On one helix of HapK, a REDY-like protein from Pseudomonadota, sat a glutamate whose negative charge stood out beside a largely hydrophobic patch of helix and strand. That surface was our target, and we began with a helical minibinder of 87 residues. Every structure and binding effect described here was computed, and none was measured.

The target sequence: MLIFALFNLKPGVSVEAYEAWAKESDLPTVNALPSIASFRVFRTTGVLGSDAPPPFGYIEVLDVKDMEQFGADVSAAAMQEVAAAFQGMVEVTFLTTEELEA

The starting binder: SEIDRKVNRLLSYLEEAIEGSINSAILVVAAIADKLKKGKIKSKEVKERAIKLIDELIEKLKKEMPGEPGKLVIAELKKLKEYVKSM

That glutamate, Glu68, formed salt bridges with the binder's Lys6, Arg9 and Lys35. In the middle of the site, binder Leu27 rested against target Ile3, Phe70, Val74 and Phe94, while binder Ser21 and Ile22 hydrogen-bonded to target Gln87. Each design was made from, and compared with, the best sequence so far, which we call the parent sequence. All mutations were in the binder.

## Design 1

K6V+A31W+D34F greatly reduced predicted binding. The model could not place this binder reliably, so only the old contacts offered clues. Valine could not keep Lys6's salt bridge to target Glu68, and large rings at positions 31 and 34 may have crowded the surface around target Met67.

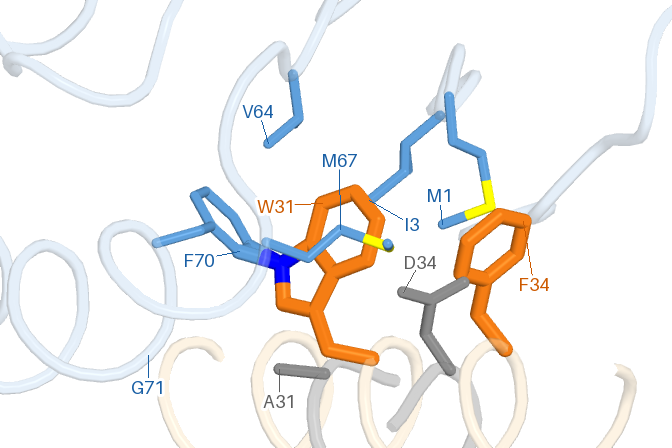
A31W+D34F near target Met1, Met67 and Gly71, with old side chains in gray, new ones in orange and target residues in blue. Here and below, any dashes link polar atoms that lie close in one sampled model; some don't hold up in repeat predictions, and the text doesn't count them.

## Design 2

With S21T+K35E+E64R, predicted binding was essentially unchanged, and the parent sequence stayed. In the binder's loop, Thr21 lost serine's hydrogen bonds but lay against target Ala83 and Gln87, while binder Asn23 gained a bond to Gln87. Glu35 replaced a salt bridge with a like charge near target Glu68, and Arg64 made no lasting contact. The Lys35 bridge therefore seemed dispensable.

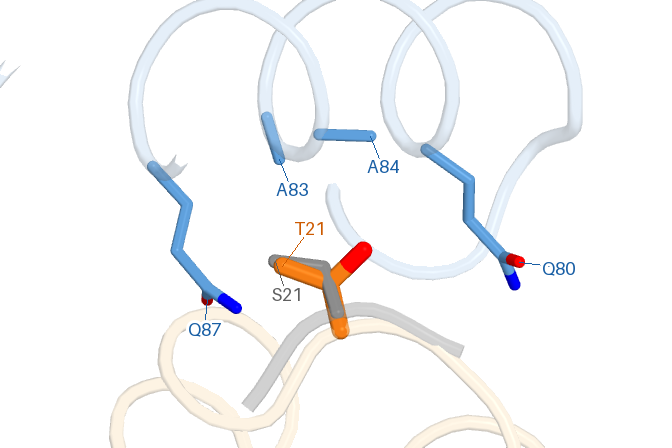
S21T beside target Gln80, Ala83, Ala84 and Gln87.

## Design 3

K6E+Y13M+L27F was far less likely to bind, by the model. No dependable bound structure emerged. Glu6 reversed a charge facing target Glu68, Met13 removed a ring from target Gly71, Ala72 and Ser75, and Phe27 may have fitted poorly in leucine's pocket. Any of these could have been responsible.

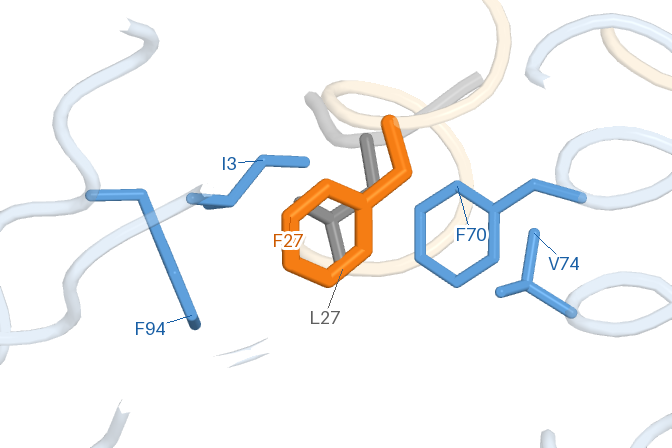
L27F among target Ile3, Phe70, Val74 and Phe94.

## Design 4

A17E+L27Y+A30G was expected to hurt binding badly, and again the binder's placement was uncertain. Both alanines had only grazed the target. Tyrosine plausibly brought unwelcome bulk and a hydroxyl to Leu27's hydrophobic pocket, while glycine may have loosened the binder's second helix.

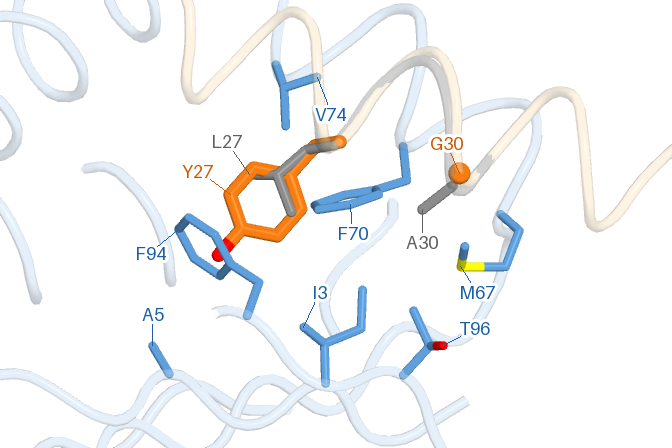
L27Y+A30G laid onto the earlier design's pose, near target Ile3, Met67, Phe70, Val74, Phe94 and Thr96.

## Design 5

K6R+E16K improved predicted binding and became the parent sequence. On the first helix, Arg6 kept lysine's packing and salt bridge with target Glu68, while Lys16 only brushed the region from target Ser75 to Gln80. Arginine's broad guanidinium group may have paired better with the carboxylate, but the contacts changed little and neither mutation was tested alone.

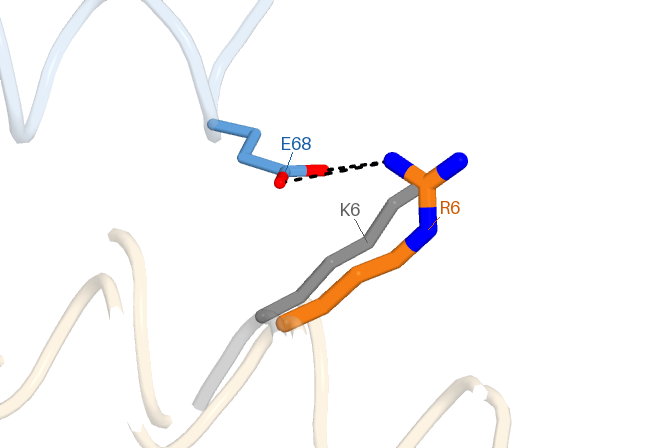
K6R beside target Glu68.

## Design 6

With S21T+A30L+D34V, the modelled interaction got much weaker. Thr21 traded hydrogen bonds for packing, Leu30 reached target Met1, Ile3, Met67 and Thr96, and Val34 kept aspartate's contacts with both methionines. Added contact evidently did not guarantee a better fit. Since Thr21 had been tolerated earlier, suspicion fell on positions 30 and 34.

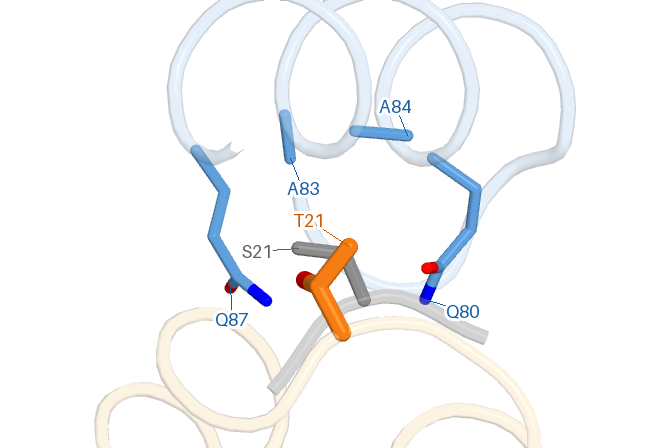
S21T with target Gln80, Ala83, Ala84 and Gln87.

## Design 7

S21V left predicted binding about the same and was not kept. Valine gave up serine's hydrogen bonds to target Gln80 and Gln87 and leaned on Ala83, Ala84 and Gln87. That packing, with a new bond from binder Asn23 to Gln87, may have made up the difference.

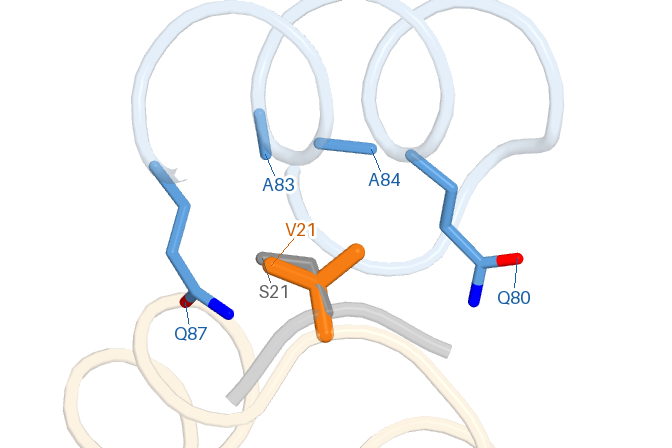
S21V facing target Gln80, Ala83, Ala84 and Gln87.

## Design 8

I22H made the modelled interaction stronger and was carried forward. At the start of the second helix, isoleucine had held target Gln87 only through a backbone hydrogen bond. Histidine kept that bond, added another and packed against the glutamine. A polar ring probably suited this amide because it offered both a flat surface and a hydrogen-bonding partner.

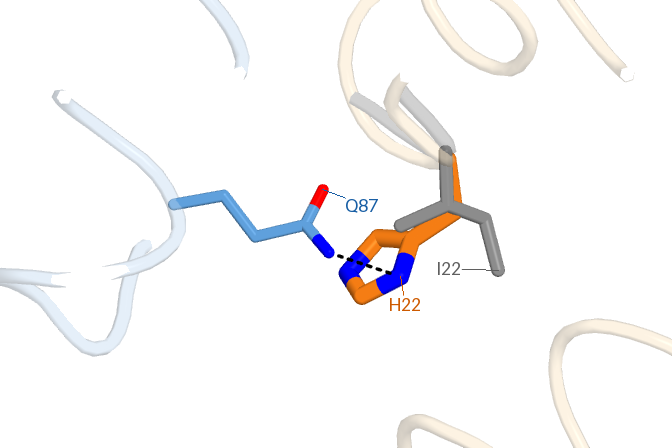
I22H next to target Gln87.

## Design 9

Y13L+N23S sharply reduced predicted binding. Leu13 still touched target Ala72 and Ser75 but no longer covered Gly71. Ser23 left target Phe94 and hydrogen-bonded to Gln87, and binder Ser24 gained a bond to the backbone of target Val74. The new polar contacts apparently could not repay the lost packing.

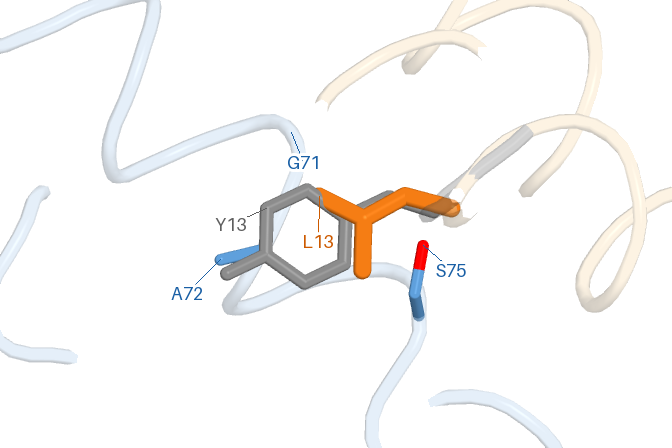
Y13L over target Gly71, Ala72 and Ser75.

## Design 10

By the model, R6K+S21N was less likely to bind. Lys6 preserved the salt bridge to target Glu68, while Asn21 stayed against target Ala83 but lost the bond to Gln87. Either that loss or the return to lysine could have mattered, despite new backbone hydrogen bonds at binder Tyr13 and Asn23.

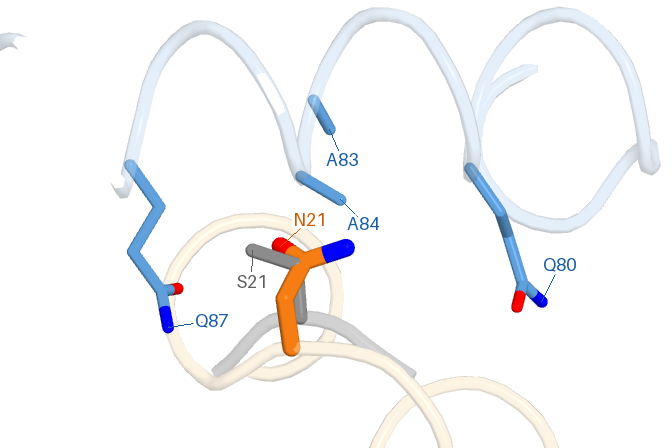
S21N near target Gln80, Ala83, Ala84 and Gln87.

## Design 11

L27Q made the modelled interaction far weaker. Glutamine retained target Phe70 and Val74 but lost Ile3 and Phe94, the strand side of the pocket, and binder Asp34 slipped off target Met1. This single mutation gave the clearest evidence for leucine, probably because burying an amide among hydrocarbons costs hydrogen bonds to water that nothing replaces.

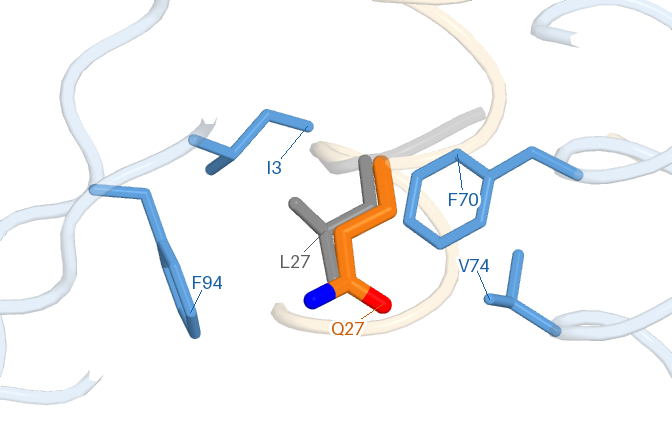
L27Q among target Ile3, Phe70, Val74 and Phe94.

## Design 12

For Y13F+D34M, predicted binding fell steeply. Phe13 covered target Gly71, Ala72 and Ser75 as tyrosine had, and Met34 met the same target methionines as aspartate. A hydroxyl and a negative charge were gone, but the contacts did not explain the result.

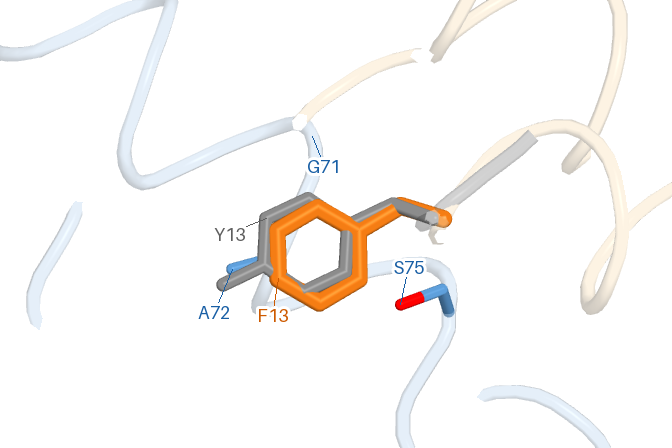
Y13F against target Gly71, Ala72 and Ser75.

## Design 13

R6K+S21N+L27I was expected to hurt a great deal. Lys6 and Asn21 made the same contacts as in design 10, so the larger setback pointed toward Ile27, although the parent sequence was the only direct comparison. Isoleucine lost target Ile3 and Phe94, and binder Leu10 replaced Tyr13 on target Gly71. Hydrophobicity alone seemed insufficient, as isoleucine branches closer to the backbone than leucine and fills space differently.

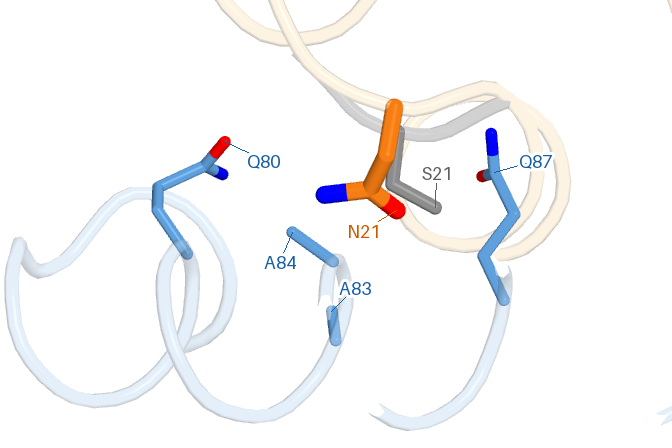
S21N alongside target Gln80, Ala83, Ala84 and Gln87.

## Design 14

S21I+S24F was much less likely to bind, according to the model. Ile21 spread along the target helix from Gln80 to Gln87, and Phe24 pressed on target Val74, Met79, Gln80 and Ala83, which serine had only skimmed. Meanwhile, binder positions 21 and 22 each lost a hydrogen bond to Gln87, Leu27 left Val74, and Val28 left target Gly71. The added bulk may have levered the second helix out of place.

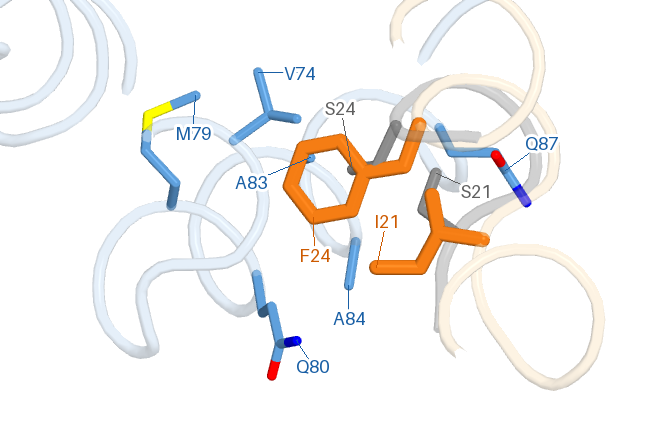
S21I+S24F by target Val74, Met79, Gln80, Ala83, Ala84 and Gln87.

## Design 15

E15Q+N23F+V73A strengthened the modelled interaction, and all three mutations entered the parent sequence. Where Asn23 had rested on target Phe94, Phe23 also reached Phe86, Gln87, Val90 and Val92. Elsewhere, binder Ser21 met target Ala84, Ser24 bonded to the backbone of target Val74, and Pro69 met target Val92. Positions 15 and 73 had no lasting target contact, so the ring filling a mostly hydrophobic hollow was the likeliest explanation, though it was never isolated.

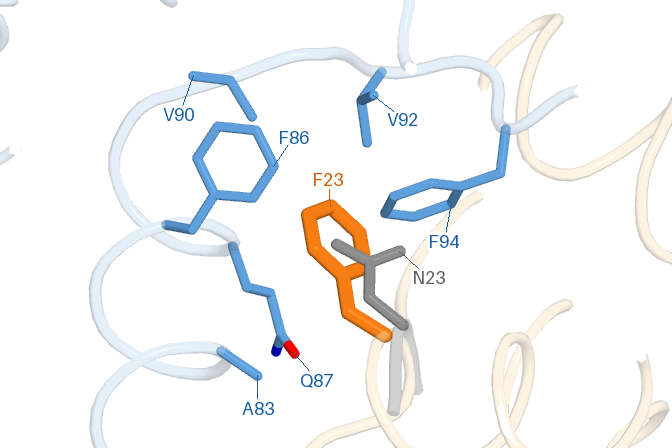
N23F among target Phe86, Gln87, Val90, Val92 and Phe94.

## Design 16

D34G reduced predicted binding. Glycine gave up aspartate's packing against target Met1 and Met67, although binder Ala31 settled on Met67 and binder Lys37 formed a salt bridge with target Glu98. The missing side chain, or glycine's flexibility within a helix, may have outweighed those gains.

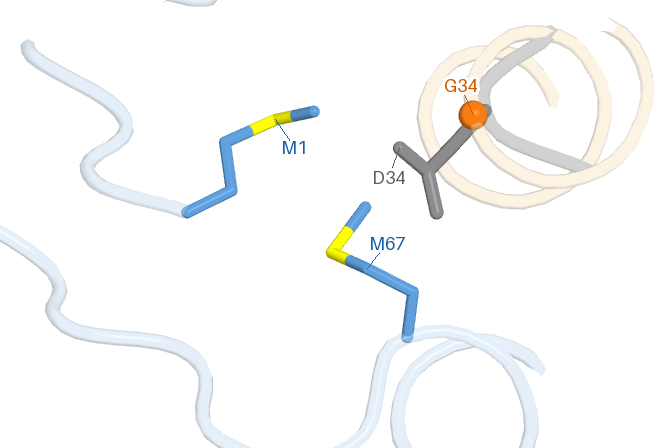
D34G beside target Met1 and Met67.

## Design 17

With Y13L+S21N, the modelled interaction got weaker. Leu13 kept only target Ala72, losing Gly71 and Ser75, and Asn21 kept only target Ala83, losing Ala84 and serine's hydrogen bonds. Binder Lys16, Ser24 and Val28 also lost contacts, suggesting a wider loosening despite new packing between binder Lys35 and target Glu68.

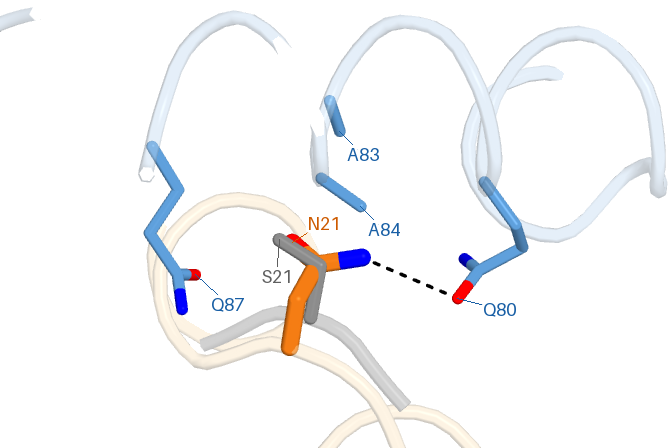
S21N opposite target Gln80, Ala83, Ala84 and Gln87.

## The final sequence and the site

The best overall was design 15, which carried K6R+E15Q+E16K+I22H+N23F+V73A. Its predicted binding was greatly improved over the start, and its interface was modelled with confidence.

The final binder: SEIDRRVNRLLSYLQKAIEGSHFSAILVVAAIADKLKKGKIKSKEVKERAIKLIDELIEKLKKEMPGEPGKLAIAELKKLKEYVKSM

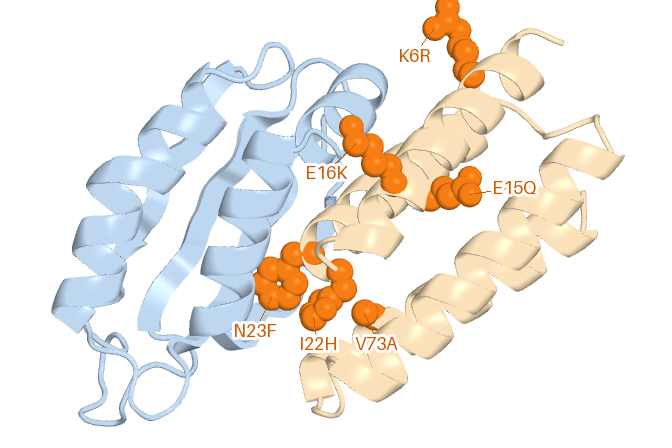
The whole final complex, with the target in pale blue, the binder in pale orange and side chains that differ from the start as orange spheres.

So what did HapK want from a binder? The predictions favored a closely fitted hydrophobic center, with leucine at binder position 27 against target Phe70, Val74 and Phe94, and phenylalanine at 23 reaching toward target Phe86, Val90 and Val92. Around it, they favored positive charge facing target Glu68, supplied by Arg6 and Arg9, and histidine at 22 bonding to target Gln87. They also favored keeping Tyr13 over target Gly71, Ala72 and Ser75, and Asp34 against target Met1 and Met67, although Tyr13 was never mutated alone.

Binder position 21 tolerated threonine or valine in place of serine, whereas asparagine and isoleucine appeared only in designs with reduced predicted binding. The predictions argued most directly against glutamine at 27 and glycine at 34. More tentatively, because those mutations came in groups, they argued against aromatic or beta-branched residues at 27, hydrophobic replacements at 34, and bulky side chains at 24, 30 and 31, where the binder's second helix already lay close to the target.